Scientist: An arginine juts from a target helix, about a turn from a glutamate and a pair of alanines. That site belongs to a VOC domain-containing protein from Pseudomonadota, and its partner here is a 67-residue minibinder.

The target sequence is MRVFGMQHIGFTVPHLEEAVRFFEAAFGAVTCLETGRIEADDAFMQRRLGVPAGCRIENIKVLRIGNGTNLELFQYSGEEDGEEPLKRNSQSGGFHLAFEVDDCHSAADRLRQAGVDVLEGPTFVDAGAMQGLTWLYLRAPWGQFLELVSMNGALGYERAGGPKQWSPVTGE

The starting binder is GFEELYERAKNSDDPELREYARVFAKQYERYRRRRDESGSKKDERYFNLLIWTFEDEVRDWLRRLRQ

Computed backbone of the complex, before any changes:
Amino acid sequence: MRVFGMQHIGFTVPHLEEAVRFFEAAFGAVTCLETGRIEADDAFMQRRLGVPAGCRIENIKVLRIGNGTNLELFQYSGEEDGEEPLKRNSQSGGFHLAFEVDDCHSAADRLRQAGVDVLEGPTFVDAGAMQGLTWLYLRAPWGQFLELVSMNGALGYERAGGPKQWSPVTGE
Amino acid sequence: GFEELYERAKNSDDPELREYARVFAKQYERYRRRRDESGSKKDERYFNLLIWTFEDEVRDWLRRLRQ
């Protein structure tokens, strides 16, 4: 098996059109494909997608943001356990999506003015493997944790040589 | 401002920048209509954010085309 890389990140949102509007406005997202409702029966949904009987995919939109991997957003119907609270970053299953920006400080100011739930920061890392990183968390309107990062050069770990993180700025 | 940047993007010699402006024009109308119909502060803030994101992208794009 040869793995070429992460092709996309898929996740379900409570209101697809609202989620797409947020990513469009905040991150310049564009939709590159949309499926509409998926024709399937309960056996297909349970056995191939691992969801309860009665659940259906009402739409999927795949978004592109800059030079990053694809985002695959799902709208489901029929989920009886609806809108459970999303996990905290500290809980098993908690996760966030990180976007590299030119300047976390100006991005934070703009997002706060737009009424986005931005956590305290940005924070600059002044020592260690991530020295030189500026980072900031925010919540999307449906509670999903997102992160902004910015860098003005090499991070601390790069001084030792070896593999580097991929960057959407360089495409490498 | 915004109107000048939009006109420069729409009329750019770069076909990719022209396409970006064309797609944005459709987004702009959807967001403007939603803002006007709802009258909510949330929709106004999202409309403003869309505009600011577009302006930043076009400024950077035009800067890169000069190089």
């Amino acid at each position: 098996m040869r793995v070429f890389g992460m092709q996309h990140i898929g996740f379900t949102v409570p209101h697809l059109e609202e989620a797409v509007r947020f990513f469009e406005a905040a991150f310049g997202a564009v939709t590159c494909l949309e499926t509409g409702r998926i024709e399937a029966d309960d056996a297909f949904m349970q056995r191939r997608l691992g969801v309860p009987a009665g659940c259906r995919i009402e739409n999927i939109k795949v978004l592109r943001i800059g030079n990053g991997t694809n985002l695959e957003l799902f709208q489901y119907s029929g989920e009886e356990d609806g809108e459970e609270p999303l996990k905290r970053n500290s809980q098993s299953g908690g996760f966030h999506l990180a976007f590299e920006v030119d300047d976390c400080h100006s991005a934070a100011d703009r997002l706060r003015q737009a009424g986005v739930d931005v956590l305290e920061g940005p924070t600059f890392v002044d020592a260690g493997a991530m020295q030189g990183l500026t980072w900031l968390y925010l919540r999307a309107p449906w509670g999903q944790f997102l992160e902004l990062v910015s860098m003005n050069g090499a991070l601390g770990y790069e001084r030792a040589g070896g593999p580097k993180q991929w960057s959407p700025v360089t495409g490498e | 401002g915004f109107e000048e940047l939009y006109e420069r993007a729409k009329n750019s010699d770069d076909p990719e920048l022209r396409e970006y402006a064309r797609v944005f024009a459709k987004q702009y109308e959807r967001y403007r209509r939603r803002r006007d119909e709802s009258g909510s502060k949330k929709d106004e803030r999202y409309f403003n954010l869309l505009i600011w994101t577009f302006e930043d992208e076009v400024r950077d794009w035009l800067r890169r085309l000069r190089q």

Colleague: Helices 2 and 3 of the binder face that site. All structures and binding effects here are computed, and none has been checked by experiment.

Scientist: What does R34K do on the binder's helix 2?

Colleague: Predicted binding is essentially unchanged. R34 rests against that arginine, the target's R21, putting like charges close together, and lysine does the same. A new salt bridge from binder D43 to R21 brings no clear benefit, so R34 stays.

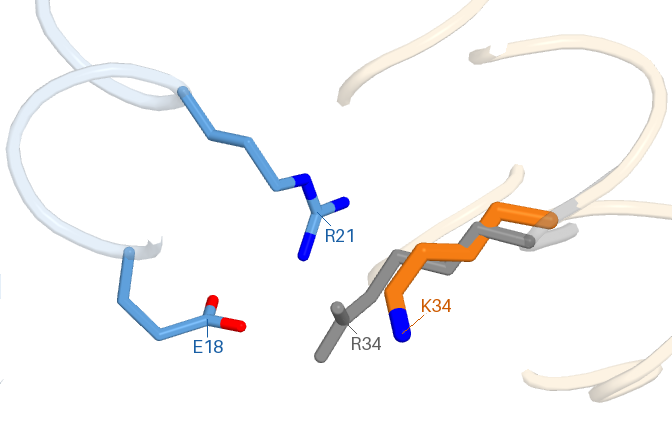
R34K near target E18 and R21, with the old side chain gray, the new one orange and target residues blue. In every panel, a dashed line is a polar contact in that particular model; the text counts only contacts that most of the models share.

Scientist: And R30D, a turn earlier?

Colleague: That mutant is more likely to bind, by the model, and becomes the running best. R30 forms a salt bridge with target E24, whereas D30 has no lasting partner, so the contacts don't explain the gain. Less positive charge near target R21 may help.

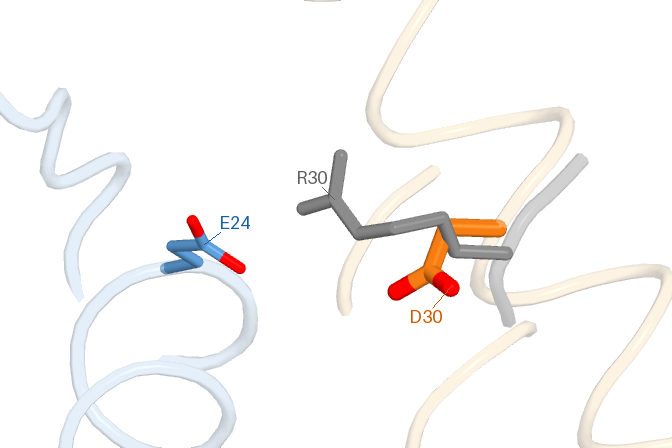
R30D beside target E24.

Scientist: With D30 in place, what about R34Q?

Colleague: The calculation has no real preference, and the edit is dropped. Glutamine still lies against target R21 and replaces the like-charge pairing with a hydrogen bond, but that friendlier chemistry makes no evident difference.

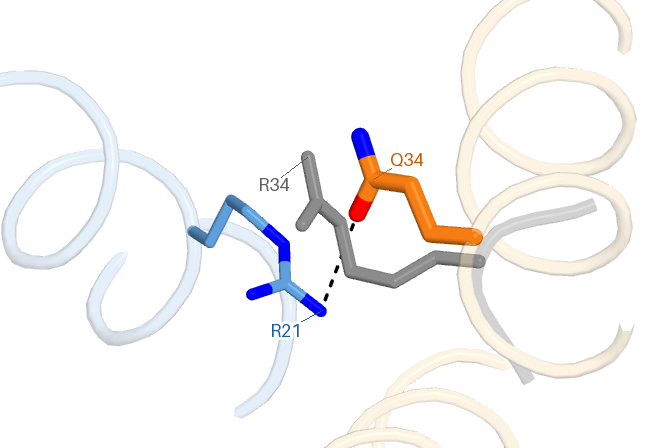
R34Q beside target R21.

Scientist: How does Y31H fare, also on helix 2?

Colleague: Predicted binding is much stronger, and H31 joins the running best. Histidine keeps tyrosine's packing against target R21 and its hydrogen bond to target E24, but gives up the bond to R21's backbone. Binder D30 now forms a salt bridge with R21, though it also nears the negative E24. The smaller ring may let the helix settle more comfortably.

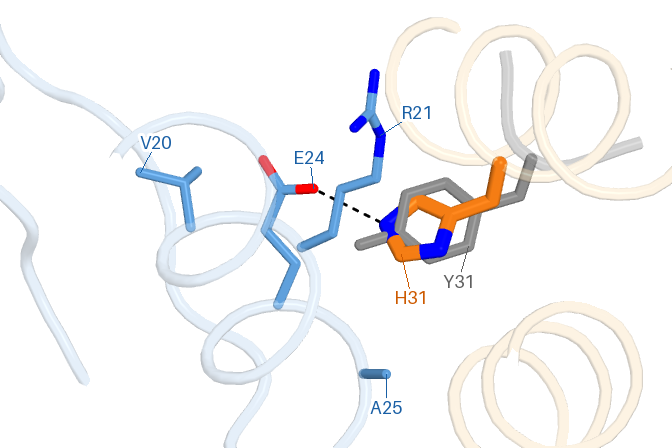
Y31H among target V20, R21, E24 and A25.

Scientist: What if that ring changes again, with H31F?

Colleague: Predicted binding holds about level, so H31 stays. Phenylalanine loses the hydrogen bond to target E24 but lies against target R21, E24 and A25, while binder R34 gains a salt bridge to target E18. These changes may offset one another.

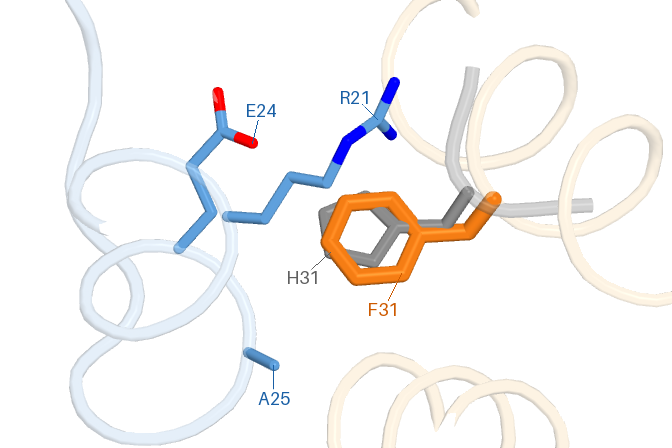
H31F with target R21, E24 and A25.

Scientist: Over on helix 3, what does L49W do?

Colleague: It is strongly disfavored by the calculation. L49 nestles among target A25, A26, R110 and A114, spanning two helices. With tryptophan, the model cannot place the binder reliably, which suggests that the double ring is too bulky for this space.

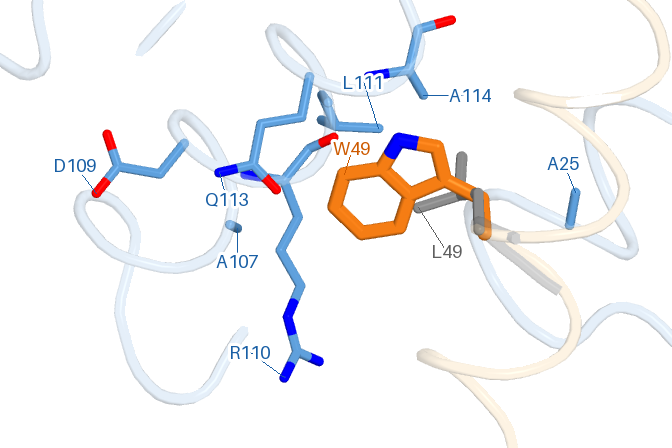
L49W overlaid on the running best's pose, near target A25, R110, L111, Q113 and A114.

Scientist: And R45L, a turn back on that helix?

Colleague: Predicted binding barely moves, and R45 remains. Both side chains touch target A114, so that contact seems not to need a charge.

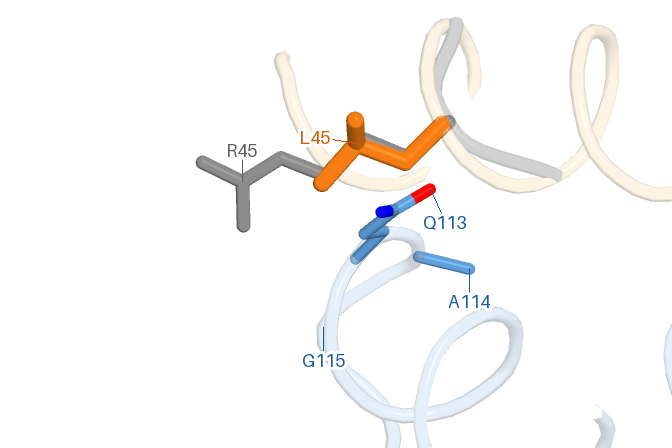
R45L near target Q113, A114 and G115.

Scientist: What about T53V, further along helix 3?

Colleague: This mutant is predicted to bind far more weakly. T53 hydrogen-bonds to the backbone of target A25. Valine has a similar shape but no hydroxyl, and only grazes target A25, A26 and G28. That bond probably anchors the helix, and T53 is retained.

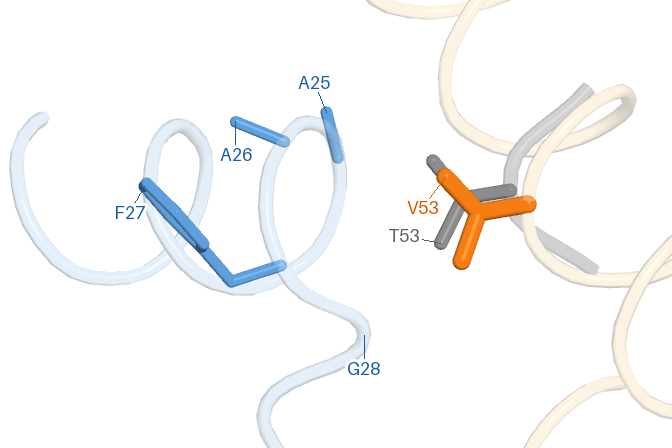
T53V beside target A25, A26, F27 and G28.

Scientist: How does L50F do on the same helix?

Colleague: It is about as likely to bind, by the model, so L50 stays. Leucine touches target E24 and A25, and phenylalanine only A25. Binder Q27 gains a hydrogen bond to E24 and binder Y46 reaches target A114, perhaps compensating.

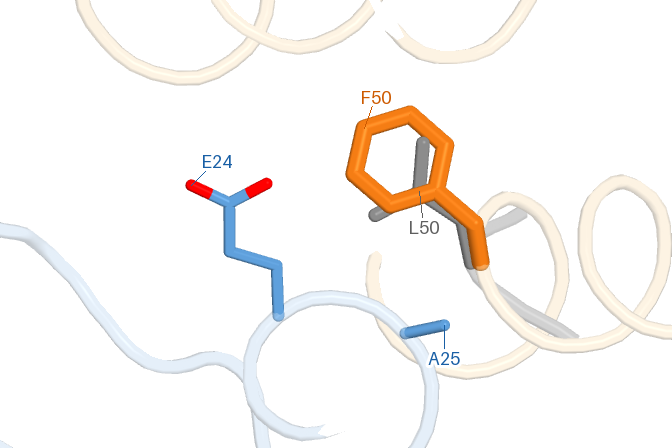
L50F beside target E24 and A25.

Scientist: And E57D, later in helix 3?

Colleague: Predicted binding is effectively unchanged, and E57 is kept. Glutamate has no persistent target contact, and the shorter aspartate just brushes target G28, so the position looks peripheral.

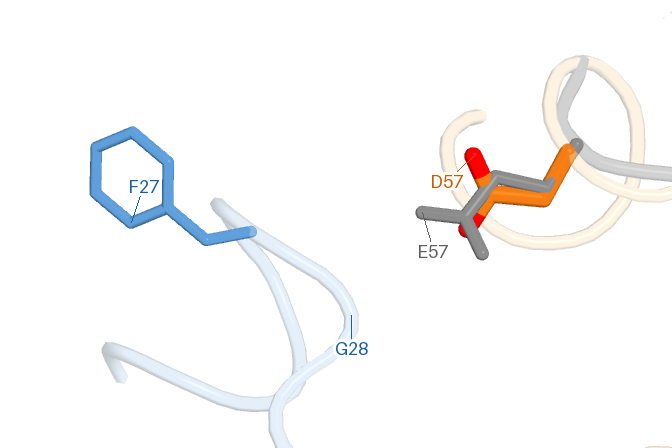
E57D near target F27 and G28.

Scientist: What happens with R45A?

Colleague: The calculation rates it about even with the running best, which stands. Alanine touches target A114 just as arginine and leucine do, so length seems to matter little here.

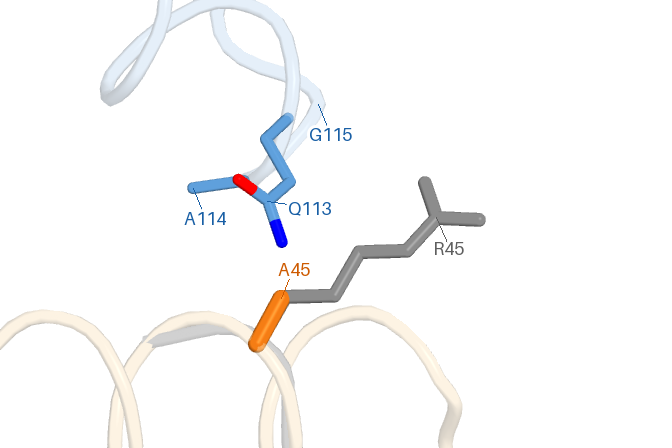
R45A near target Q113, A114 and G115.

Scientist: And with L50V?

Colleague: Predicted binding is sharply reduced. Valine keeps the contact with target A25 but loses E24. Binder D30 also loses its salt bridge to target R21, while binder R34 and Y46 pick up target E18 and A25, respectively. Phenylalanine loses E24 without penalty, so valine's short reach or poorer fit to a helix is the likelier cause.

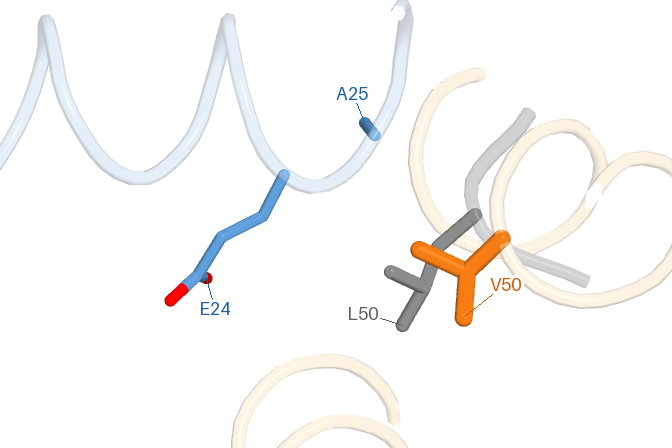
L50V beside target E24 and A25.

Scientist: Back on helix 2, what does Q27Y do?

Colleague: The mutant is less likely to bind, by the model. Q27 lies against target E24 and hydrogen-bonds to the backbone of A29 in a target loop. Tyrosine touches target E24 and V30 and bonds to the backbone of target T31 instead. Nearby contacts shift both ways, with binder V23 leaving target V30 and binder D30 parting from target R21. The ring may displace its neighbors.

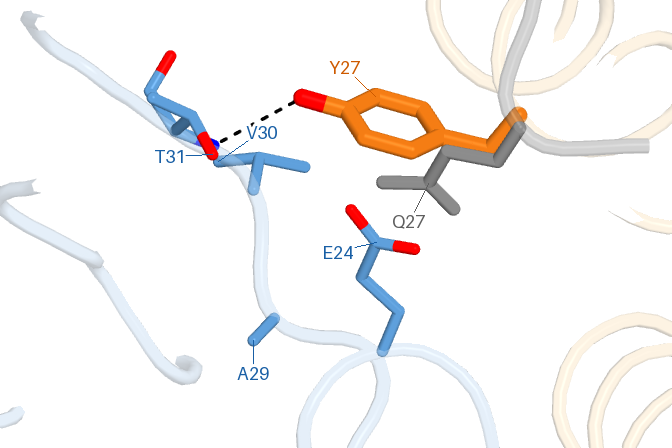
Q27Y among target E24, A29, V30 and T31.

Scientist: And Q27F?

Colleague: Predicted binding is much weaker, so Q27 stays. Phenylalanine also touches target E24 and V30, but its side chain cannot hydrogen-bond. Together, the two mutants suggest that this position needs a bond to the target backbone, with tyrosine's a partial substitute.

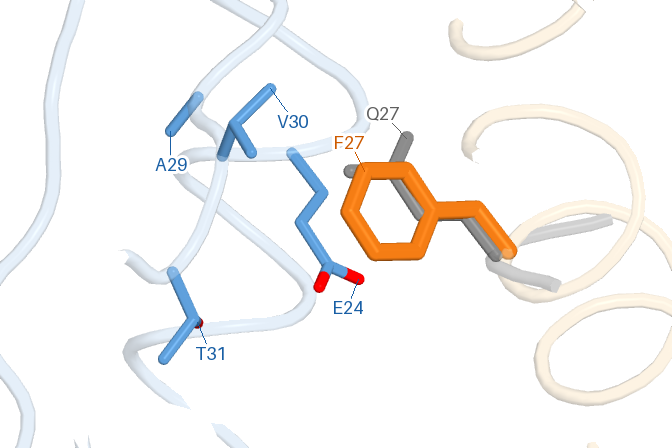
Q27F among target E24, A29, V30 and T31.

Scientist: What about Y46Q on helix 3?

Colleague: Predicted binding is improved, and Q46 enters the running best. Tyrosine rests against target F22 and P141, whereas glutamine touches target A25. Binder L49 now reaches target L111, and binder R34 stops packing against target R21. Removing the ring may let L49 sit deeper.

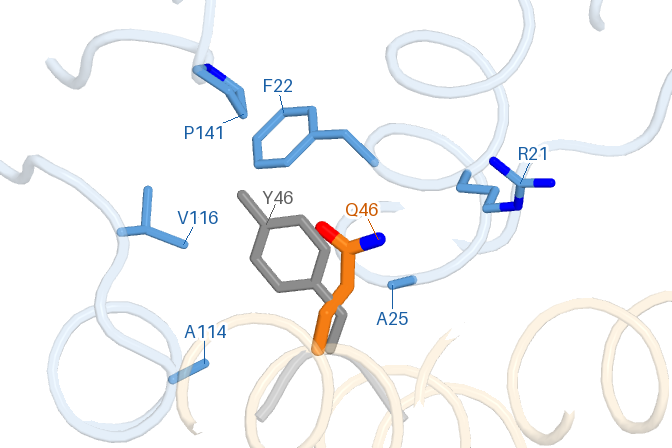
Y46Q near target F22, A25, A114 and P141.

Scientist: How does H31F fare with Q46 present?

Colleague: Here it is disfavored by the calculation, and H31 stays. Phenylalanine again trades the hydrogen bond for packing against target R21, E24 and A25. Despite added contacts elsewhere, binder Q46 loses A25, which may be why an edit that is neutral alongside Y46 now carries a cost.

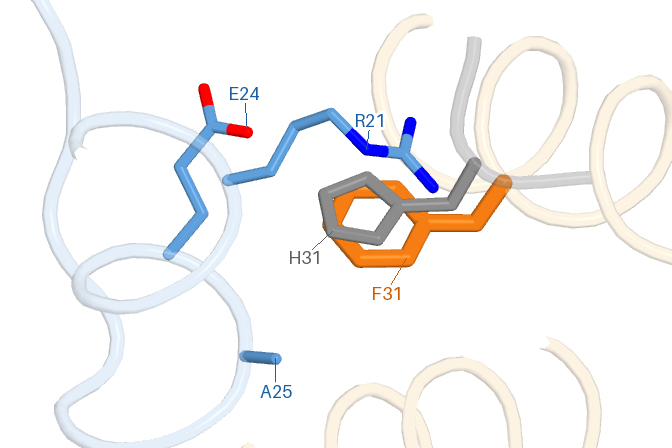
H31F with target R21, E24 and A25.

Scientist: Which design comes out best overall?

Colleague: The one carrying R30D, Y31H and Y46Q. It is predicted to bind far more tightly than the start, and its interface is modeled with confidence.

Its sequence is GFEELYERAKNSDDPELREYARVFAKQYEDHRRRRDESGSKKDERQFNLLIWTFEDEVRDWLRRLRQ

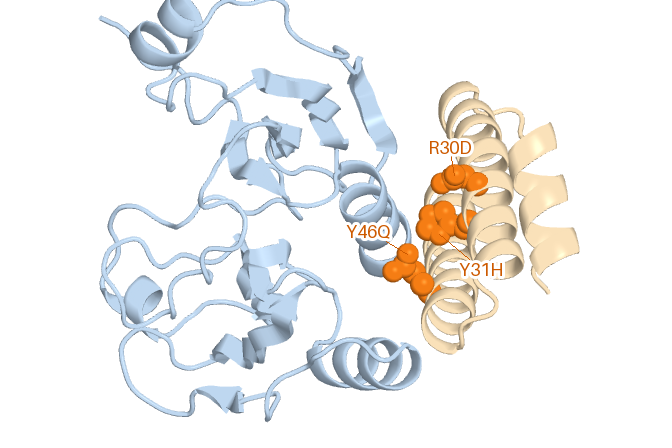
The whole final complex, with the target pale blue, the binder pale orange and the side chains from R30D, Y31H and Y46Q as orange spheres.

Scientist: So what does this target want from a binder?

Colleague: On binder helix 3, the predictions favor leucine at 49, fitted among target A25, A26, R110, L111 and A114, and threonine at 53, bonded to A25's backbone. They prefer leucine or phenylalanine at 50, and glutamine over tyrosine at 46. Binder W52 and D56 meet target R110 through packing and a salt bridge, though no mutant tests them.

On helix 2, they favor polar side chains: glutamine at 27 for the backbone of target A29, aspartate at 30 near target R21, and histidine at 31 for target E24. Binder positions 34, 45 and 57 tolerate the edits tried. The predictions argue against tryptophan at 49, valine at 50 or 53, and tyrosine or phenylalanine at 27.